# A Minibinder Against a Bacterial NifU Family Fe-S Cluster Assembly Protein

The target was a bacterial NifU family Fe-S cluster assembly protein of the SUF system: MSNEAIYKGVILDHARHPRNRGTIENPDFEAAAYNPLCGDELVLQLRLQEDLIEDCRTTVRGCSVCQASASMMSEEVRGKSMGHASALSKVFQNGLLDQDSEDNGELENLLPLMNLKSHKSRLKCIALAWYAFDECAEKYHQPKTEPPTSS

The starting design was a 64-residue minibinder: HLSEDEIDEAVFELVLEFDLKADGKMAEFARYLGGDFRRFYELVDWLLENPEKLEKAREWLRQQ

Computed backbone of the complex, before any changes:
Amino acid sequence: MSNEAIYKGVILDHARHPRNRGTIENPDFEAAAYNPLCGDELVLQLRLQEDLIEDCRTTVRGCSVCQASASMMSEEVRGKSMGHASALSKVFQNGLLDQDSEDNGELENLLPLMNLKSHKSRLKCIALAWYAFDECAEKYHQPKTEPPTSS
Amino acid sequence: HLSEDEIDEAVFELVLEFDLKADGKMAEFARYLGGDFRRFYELVDWLLENPEKLEKAREWLRQQ
Repeated sequence: MSNEAIYKGVILDHARHPRNRGTIENPDFEAAAYNPLCGDELVLQLRLQEDLIEDCRTTVRGCSVCQASASMMSEEVRGKSMGHASALSKVFQNGLLDQDSEDNGELENLLPLMNLKSHKSRLKCIALAWYAFDECAEKYHQPKTEPPTSS
Repeated sequence: HLSEDEIDEAVFELVLEFDLKADGKMAEFARYLGGDFRRFYELVDWLLENPEKLEKAREWLRQQ
């Protein structure tokens, strides 16, 4: 079986049987993403235990590629620290754009999505879940506000 | 002939192929099939409700 056939099978499986679909009651972080070109819509919710992503849920109304990417992203970030998952997101997205990035083997489970990068019209569909994740990661890394100094 | 699971798999396989090959051609595809769908999830639902159209849909895709 060719690598392309194997990768297509993984994409189809994730589109038909999305992992971690749903919502989190009282999530620690939430972000929405929308692609106006194809109408894809996605909401991401995260629950953390300290710095680790304990739960990651998505609600997707979109194309097969968007659904598969959200499913695979949710599996890849779950169990990682926010810092580690944020670094993975950057490496993955740079790889989609054919930019130089370090290959430390962390993209192995995402190769089915990387295989689709030649379909340029689908790049935003692949990336949408990762944009939502990056927004959550940005919120996590924001400096804490100082206490008010009311008199 | 086909079980519900086999129909479901065929529909998703076809819709993925459409997603990759035929970006921007949803209206043309709907007219060809006689369907009233505009988004990918509507196309999935429509094909699941009209599985007899799968071969016609495959024929169209082969020409793309």

All structures and effects on binding described here came from computational prediction, and none was measured in a laboratory.

The site combined a hydrophobic patch, including target Ile11, Leu12 and Leu116, with the basic target residues Lys8, Arg16, Arg61 and Arg122. The binder's first helix supplied most of the contacts, placing Phe12, Leu16 and Leu20 against the target amid a run of acidic side chains. The loop after it carried Asp23, and the third helix brought Phe40 and Tyr41 to target Cys63 and Arg61, respectively.

## The first helix and its neighbours

The first design replaced binder Glu13 with Phe and Leu20 with His, and ranked lower than the start. Glu13 had rested against target Leu12, and Leu20 against target Leu116 and His119. The variant could not be placed on the target with confidence. A polar imidazole may have been a poor substitute for leucine beside a hydrophobic residue, but either replacement could have been responsible.

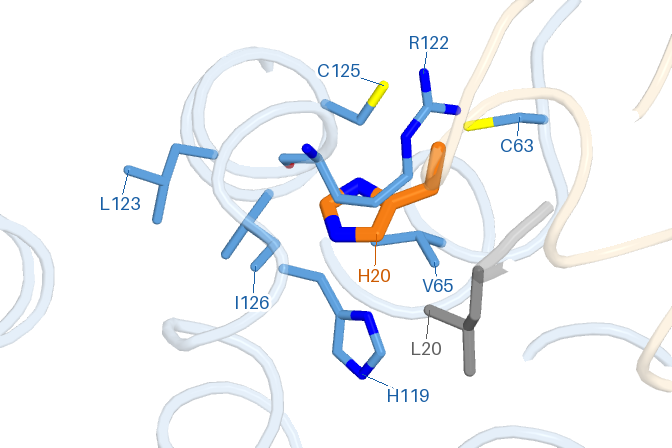
Binder Leu20 to His is overlaid on the earlier pose near target Val65, His119 and Arg122, with the old side chain gray, the new one orange and the target's residues blue. Throughout, dashed lines are the polar contacts of just the one model drawn; some don't hold up in repeat predictions, and the text doesn't count them.

Changing binder Asp19 to Asn and Phe40 to Asn also gave a lower rank than the start. Asp19 had formed a salt bridge with target Arg122 and a hydrogen bond to the backbone of target Val65, and both binder residues had touched target Cys63. No reliable arrangement emerged for the variant. Asparagine keeps the shape of aspartate without its charge, so lost electrostatic attraction was a plausible cause, though it could not be separated from the loss of the ring.

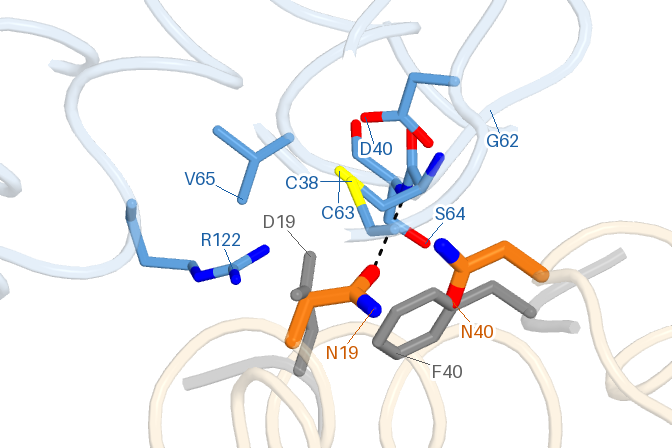
Binder Asp19 to Asn and Phe40 to Asn are shown with target Cys63, Ser64, Val65 and Arg122.

A single replacement, binder Leu16 to Phe, ranked lower than the starting design. Leu16 had occupied the middle of the interface, among target Lys8, Ile11, Leu12 and Ser64. With the larger ring the binding mode became uncertain, leaving no new contacts to explain the result in this sequence.

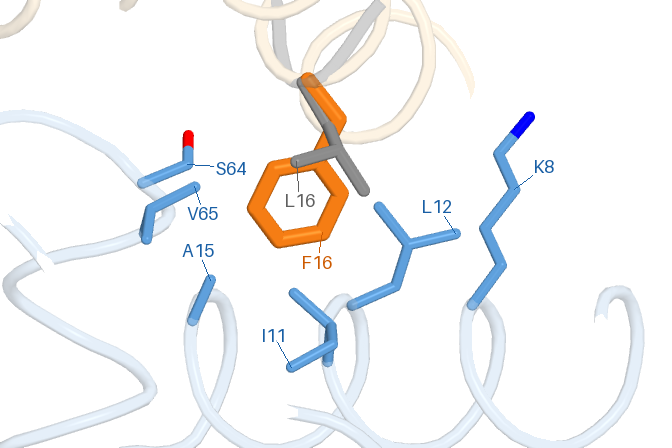
Binder Leu16 to Phe is superposed on the earlier pose among target Lys8, Ile11, Leu12 and Ser64.

With binder Lys21 changed to Tyr and Lys25 to Asn, the design ranked lower than the start. Neither lysine, one in the first helix and one in the following loop, had kept a consistent contact with the target, yet the variant's placement was unreliable. The contacts did not account for this decline.

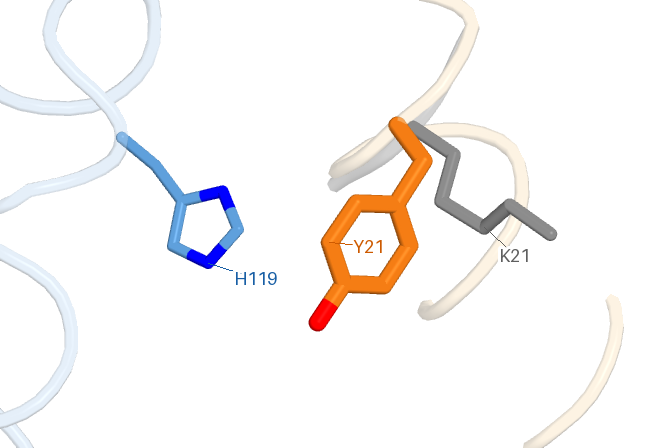
Binder Lys21 to Tyr is laid over the earlier pose, with target His119.

Replacing binder Leu16 with Thr likewise lowered the rank relative to the start. No dependable model of the complex resulted. Threonine is shorter and more polar than leucine and less favorable in a helix, so it probably covered target Ile11 and Leu12 less well.

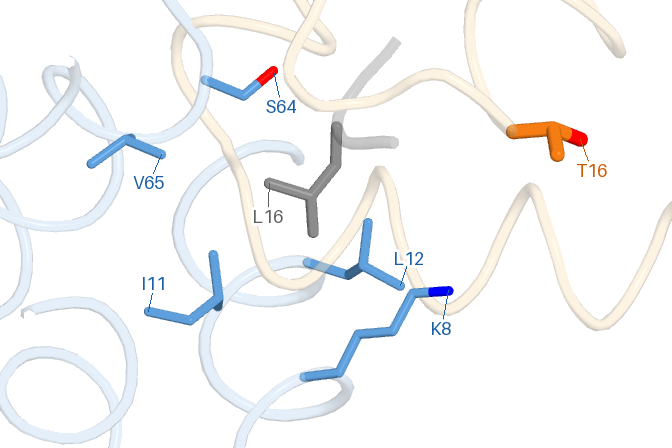
Binder Leu16 to Thr is overlaid on the earlier pose beside target Lys8, Ile11, Leu12 and Ser64.

The combination of binder Phe12 to Leu and Tyr41 to Asn ranked lower, leaving the start as the best design so far. Phe12 had lain against target Ala15 and Arg16, and Tyr41 against target Arg61, whereas the variant's position was unresolved. Aromatic rings offer a broad face to arginine side chains, and losing one such surface may have mattered, although the pair did not reveal which.

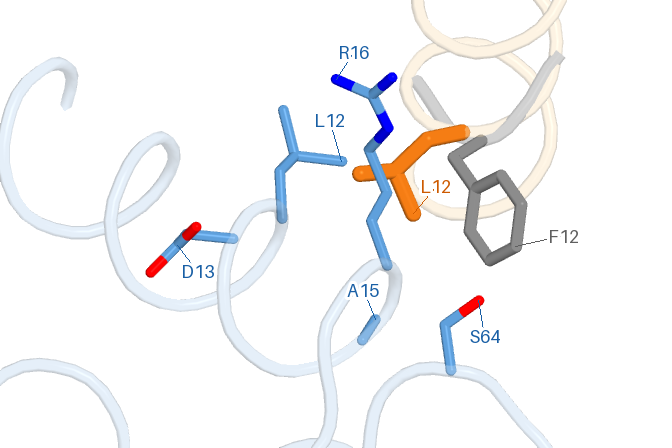
Binder Phe12 to Leu is superposed on the earlier pose near target Leu12, Ala15 and Arg16.

## The basic rim and the hydrophobic patch

A design carrying binder Glu17 to Asp and Tyr41 to Asp ranked higher and became the best design so far. Glu17 had lacked a steady partner, but the shorter Asp17 formed a salt bridge with target Lys8. Asp41 only grazed target Arg61, where the tyrosine had packed.

Neighbouring contacts shifted as well. Binder Asp19 left target Arg122 and the Val65 backbone to hydrogen-bond with the side chain and backbone of target Ser64, and binder Phe40 gained contact with target Gly62. The new salt bridge was a reasonable explanation for the gain, but neither replacement was tested alone. Both were carried forward.

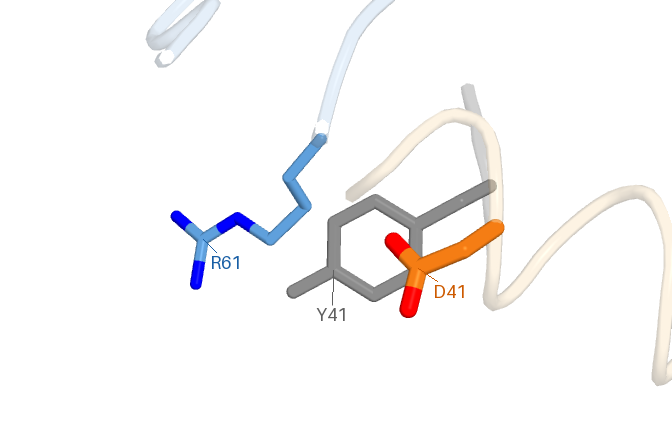
Binder Tyr41 to Asp is shown beside target Arg61.

On this background, binder Val15 to Ser with Leu20 to Asp ranked far lower. Val15 had merely brushed target Ser64, while Leu20 had sat against target Leu116 and His119. The prediction gave no trustworthy placement for the variant. Putting a carboxylate against a hydrophobic surface costs it the surrounding water, which made Asp20 the likelier cause without excluding Ser15.

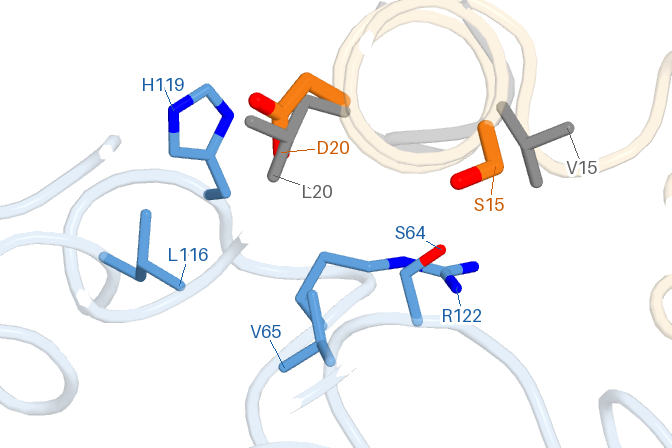
Binder Leu20 to Asp and Val15 to Ser are overlaid on the earlier pose with target Ser64, Leu116 and His119.

A far lower rank also followed the replacement of binder Leu16 with Lys and Asp23 with Lys. Leu16 had covered the hydrophobic patch, and Asp23 had touched target Ser121 and formed a salt bridge with target Arg122. The complex was no longer well defined. Presumably one lysine brought charge onto a nonpolar surface near target Lys8, while the other turned attraction to Arg122 into repulsion.

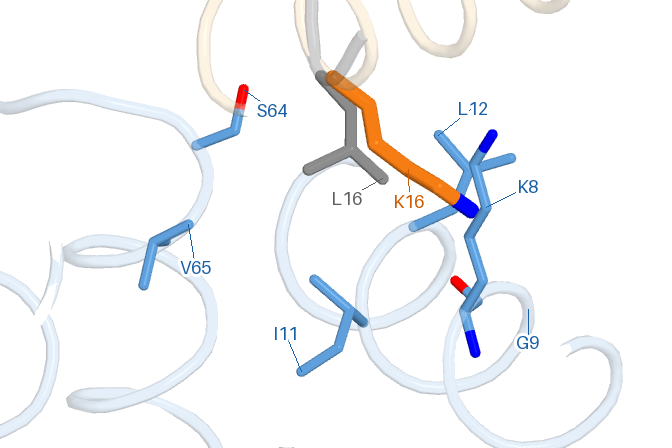
Binder Leu16 to Lys is laid over the earlier pose among target Lys8, Ile11, Leu12 and Val65.

## The centre of the site, around target Ser64 and Val65

Binder Leu16 to Phe, now made in the design containing Asp17 and Asp41, ranked lower than that parent. The ring kept leucine's contacts with target Lys8, Ile11 and Leu12, gave up target Ser64, and reached target Val65 and Leu116. Further along the helix, binder Glu9 lost its contact with target Arg16. The bulkier side chain may have disturbed the seating of the helix, and its wider reach was not enough to improve the design.

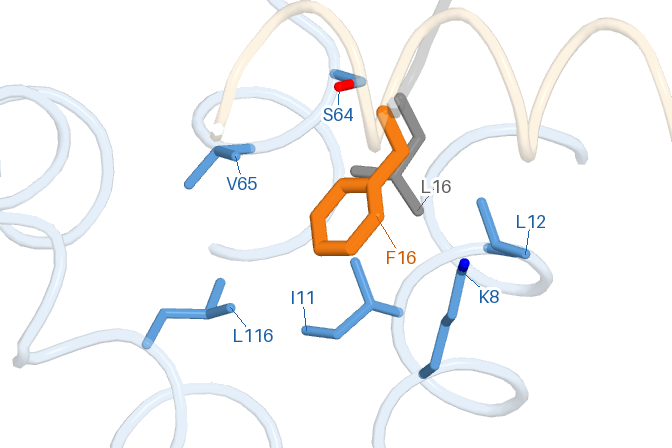
Binder Leu16 to Phe is shown among target Lys8, Ile11, Leu12, Ser64, Val65 and Leu116.

Pairing binder Leu16 to Phe with Asp19 to Glu produced a design that ranked far higher than the best so far, and both replacements were kept. Phe16 touched the same residues as in the preceding variant. Glu19 retained aspartate's hydrogen bonds to target Ser64, added one to the backbone of target Val65, and packed against target Cys63 and Ser64. Binder Phe40 lost contact with target Gly62.

Only Glu19 distinguished this design from the preceding one, so it accounted for the difference when Phe16 was present. Its extra methylene probably let the carboxylate reach the target's backbone amides while leaving room for the ring.

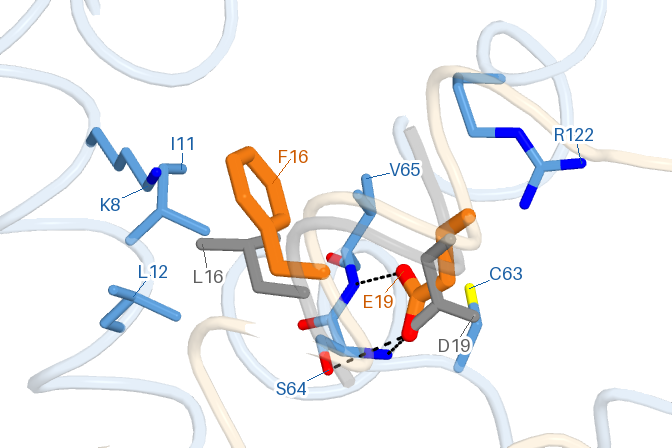
Binder Leu16 to Phe and Asp19 to Glu are shown with target Ile11, Leu12, Cys63, Ser64 and Val65.

## The salt bridges to target Lys8 and Arg122

When binder Asp17 was changed to Phe, the design ranked far lower than the new best. Asp17 had been paired with target Lys8, and the variant had no convincing position on the target. A phenyl ring cannot form that salt bridge, which suggested that the charge pair mattered, although an exposed hydrophobic group may have carried its own cost.

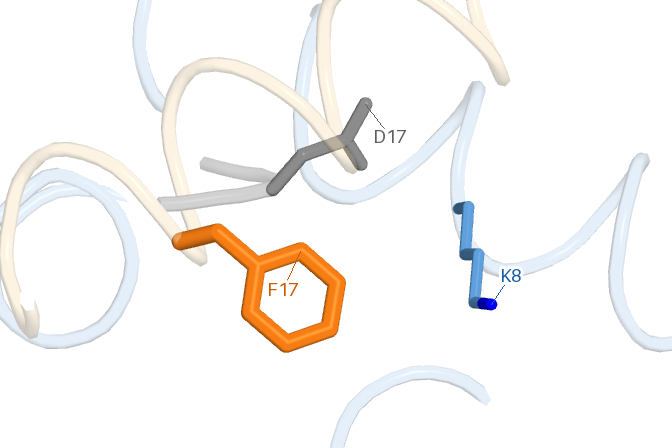
Binder Asp17 to Phe is shown next to target Lys8.

Binder Asp23 to Gln ranked far lower too. The aspartate had linked the binder's loop to target Arg122 through a salt bridge, and with glutamine the docking became uncertain. Glutamine can form hydrogen bonds but is neutral and longer, so polarity alone appeared insufficient here.

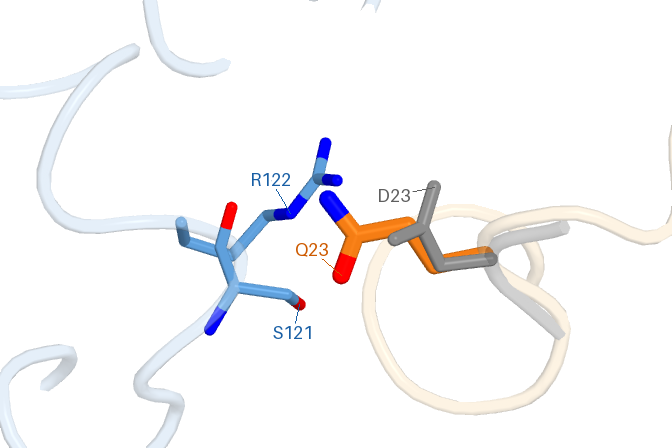
Binder Asp23 to Gln is superposed on the earlier pose beside target Ser121 and Arg122.

## The third helix and target Cys63

Replacing binder Phe40 with Ser gave a higher rank, and this became the best design so far. Serine still touched target Cys63, as the ring had. Binder Phe16 gained contact with target Ser64 and binder Arg39 with target Gly39, while binder Glu19 lost its hydrogen bond to the backbone of target Val65. A smaller side chain may have allowed the binder to settle more closely against this edge of the site.

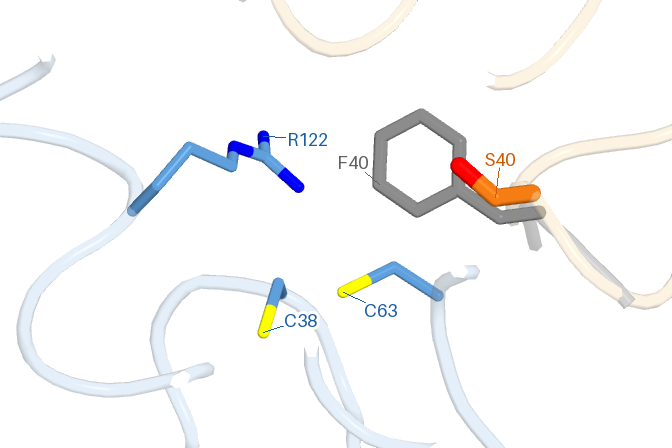
Binder Phe40 to Ser is shown with target Cys38, Cys63 and Arg122.

Binder Phe12 to Tyr together with Asp41 to Tyr left the rank essentially unchanged, and neither was adopted. Tyr12 lay against target Ala15 and Arg16 just as phenylalanine had. Tyr41 packed against and hydrogen-bonded to target Arg61, where aspartate had only skimmed target Arg61 and Gly62. Binder Arg39 no longer sat close to the like charge of Arg61, but binder Leu20 lost contact with target Leu116. These gains and losses may have offset each other.

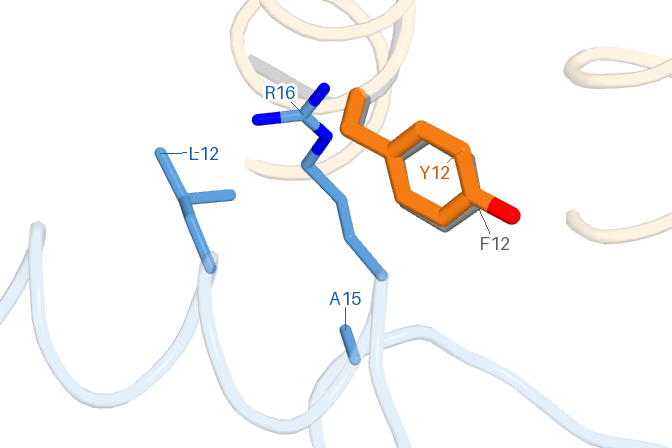
Binder Phe12 to Tyr is shown against target Leu12, Ala15 and Arg16.

## Along the target helix from Lys8 to Arg16

A design with binder Asp8 changed to Ser and Phe12 to Tyr ranked about level with the best so far, which was retained. Ser8 made a hydrogen bond to target Arg16 in place of the salt bridge, and Tyr12 again preserved the ring's contacts with target Ala15 and Arg16. Binder Asp5 also paired with that arginine, which may have made the charge of Asp8 dispensable.

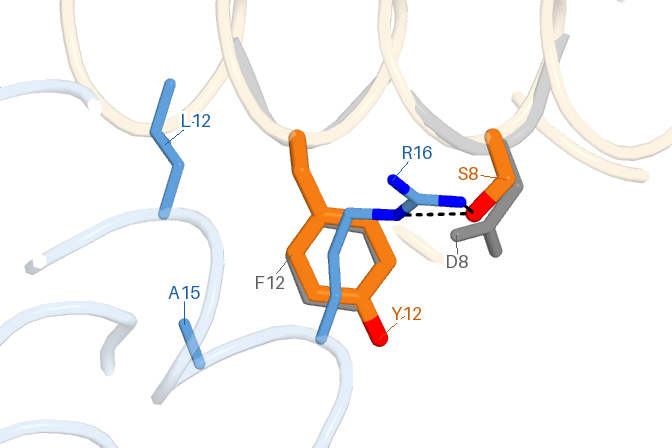
Binder Phe12 to Tyr and Asp8 to Ser are shown near target Leu12, Ala15 and Arg16.

Changing binder Leu14 to Phe and Phe16 to Leu made little difference to the rank, and the pair was not kept. Binder position 14 had no persistent target contact with either side chain. Leu16 held on to target Lys8 and Ile11 but lacked the ring's contacts with target Leu12, Ser64, Val65 and Leu116. Meanwhile binder Glu19 gained packing and a backbone hydrogen bond with target Arg122, and binder Leu20 exchanged its contact with that arginine for a backbone hydrogen bond to target His119. These adjustments may have compensated, and Phe16 appeared not to be essential in this setting.

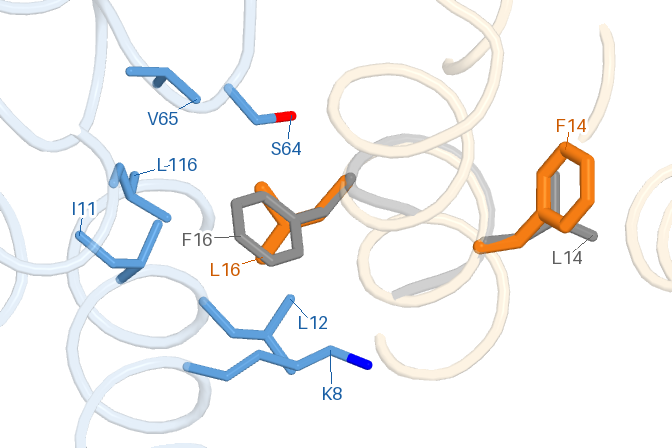
Binder Phe16 to Leu and Leu14 to Phe are shown with target Lys8, Ile11, Leu12, Ser64, Val65 and Leu116.

## The interface as a whole

The best design overall combined Leu16 to Phe, Glu17 to Asp, Asp19 to Glu, Phe40 to Ser and Tyr41 to Asp. It ranked far higher than the start, and its interface was predicted with confidence.

Its sequence was: HLSEDEIDEAVFELVFDFELKADGKMAEFARYLGGDFRRSDELVDWLLENPEKLEKAREWLRQQ

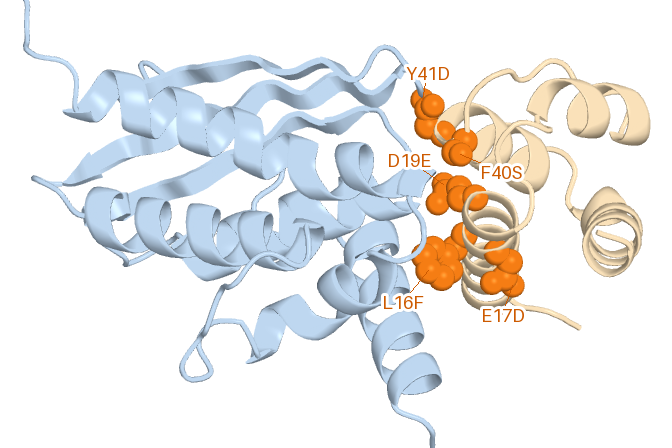
The whole final complex is shown with the target pale blue, the binder pale orange and the side chains that differ from the start as orange spheres.

The predictions favored a helix with a hydrophobic stripe: an aromatic ring at binder position 12 against target Ala15 and Arg16, a large nonpolar residue at 16 over target Ile11 and its neighbours, and leucine at 20 beside target Leu116 and His119. Phenylalanine at 16 fared well only alongside binder Glu19, which hydrogen-bonded to target Ser64.

Around that stripe they favored acids facing the basic rim, particularly binder Asp17 for target Lys8 and binder Asp23 for target Arg122. Serine was preferred to phenylalanine at binder position 40, while positions 8 and 41 allowed some variation. The designs predicted to fare worse included those that put polar or charged residues at binder positions 16 or 20, or removed the negative charge at 17, 19 or 23.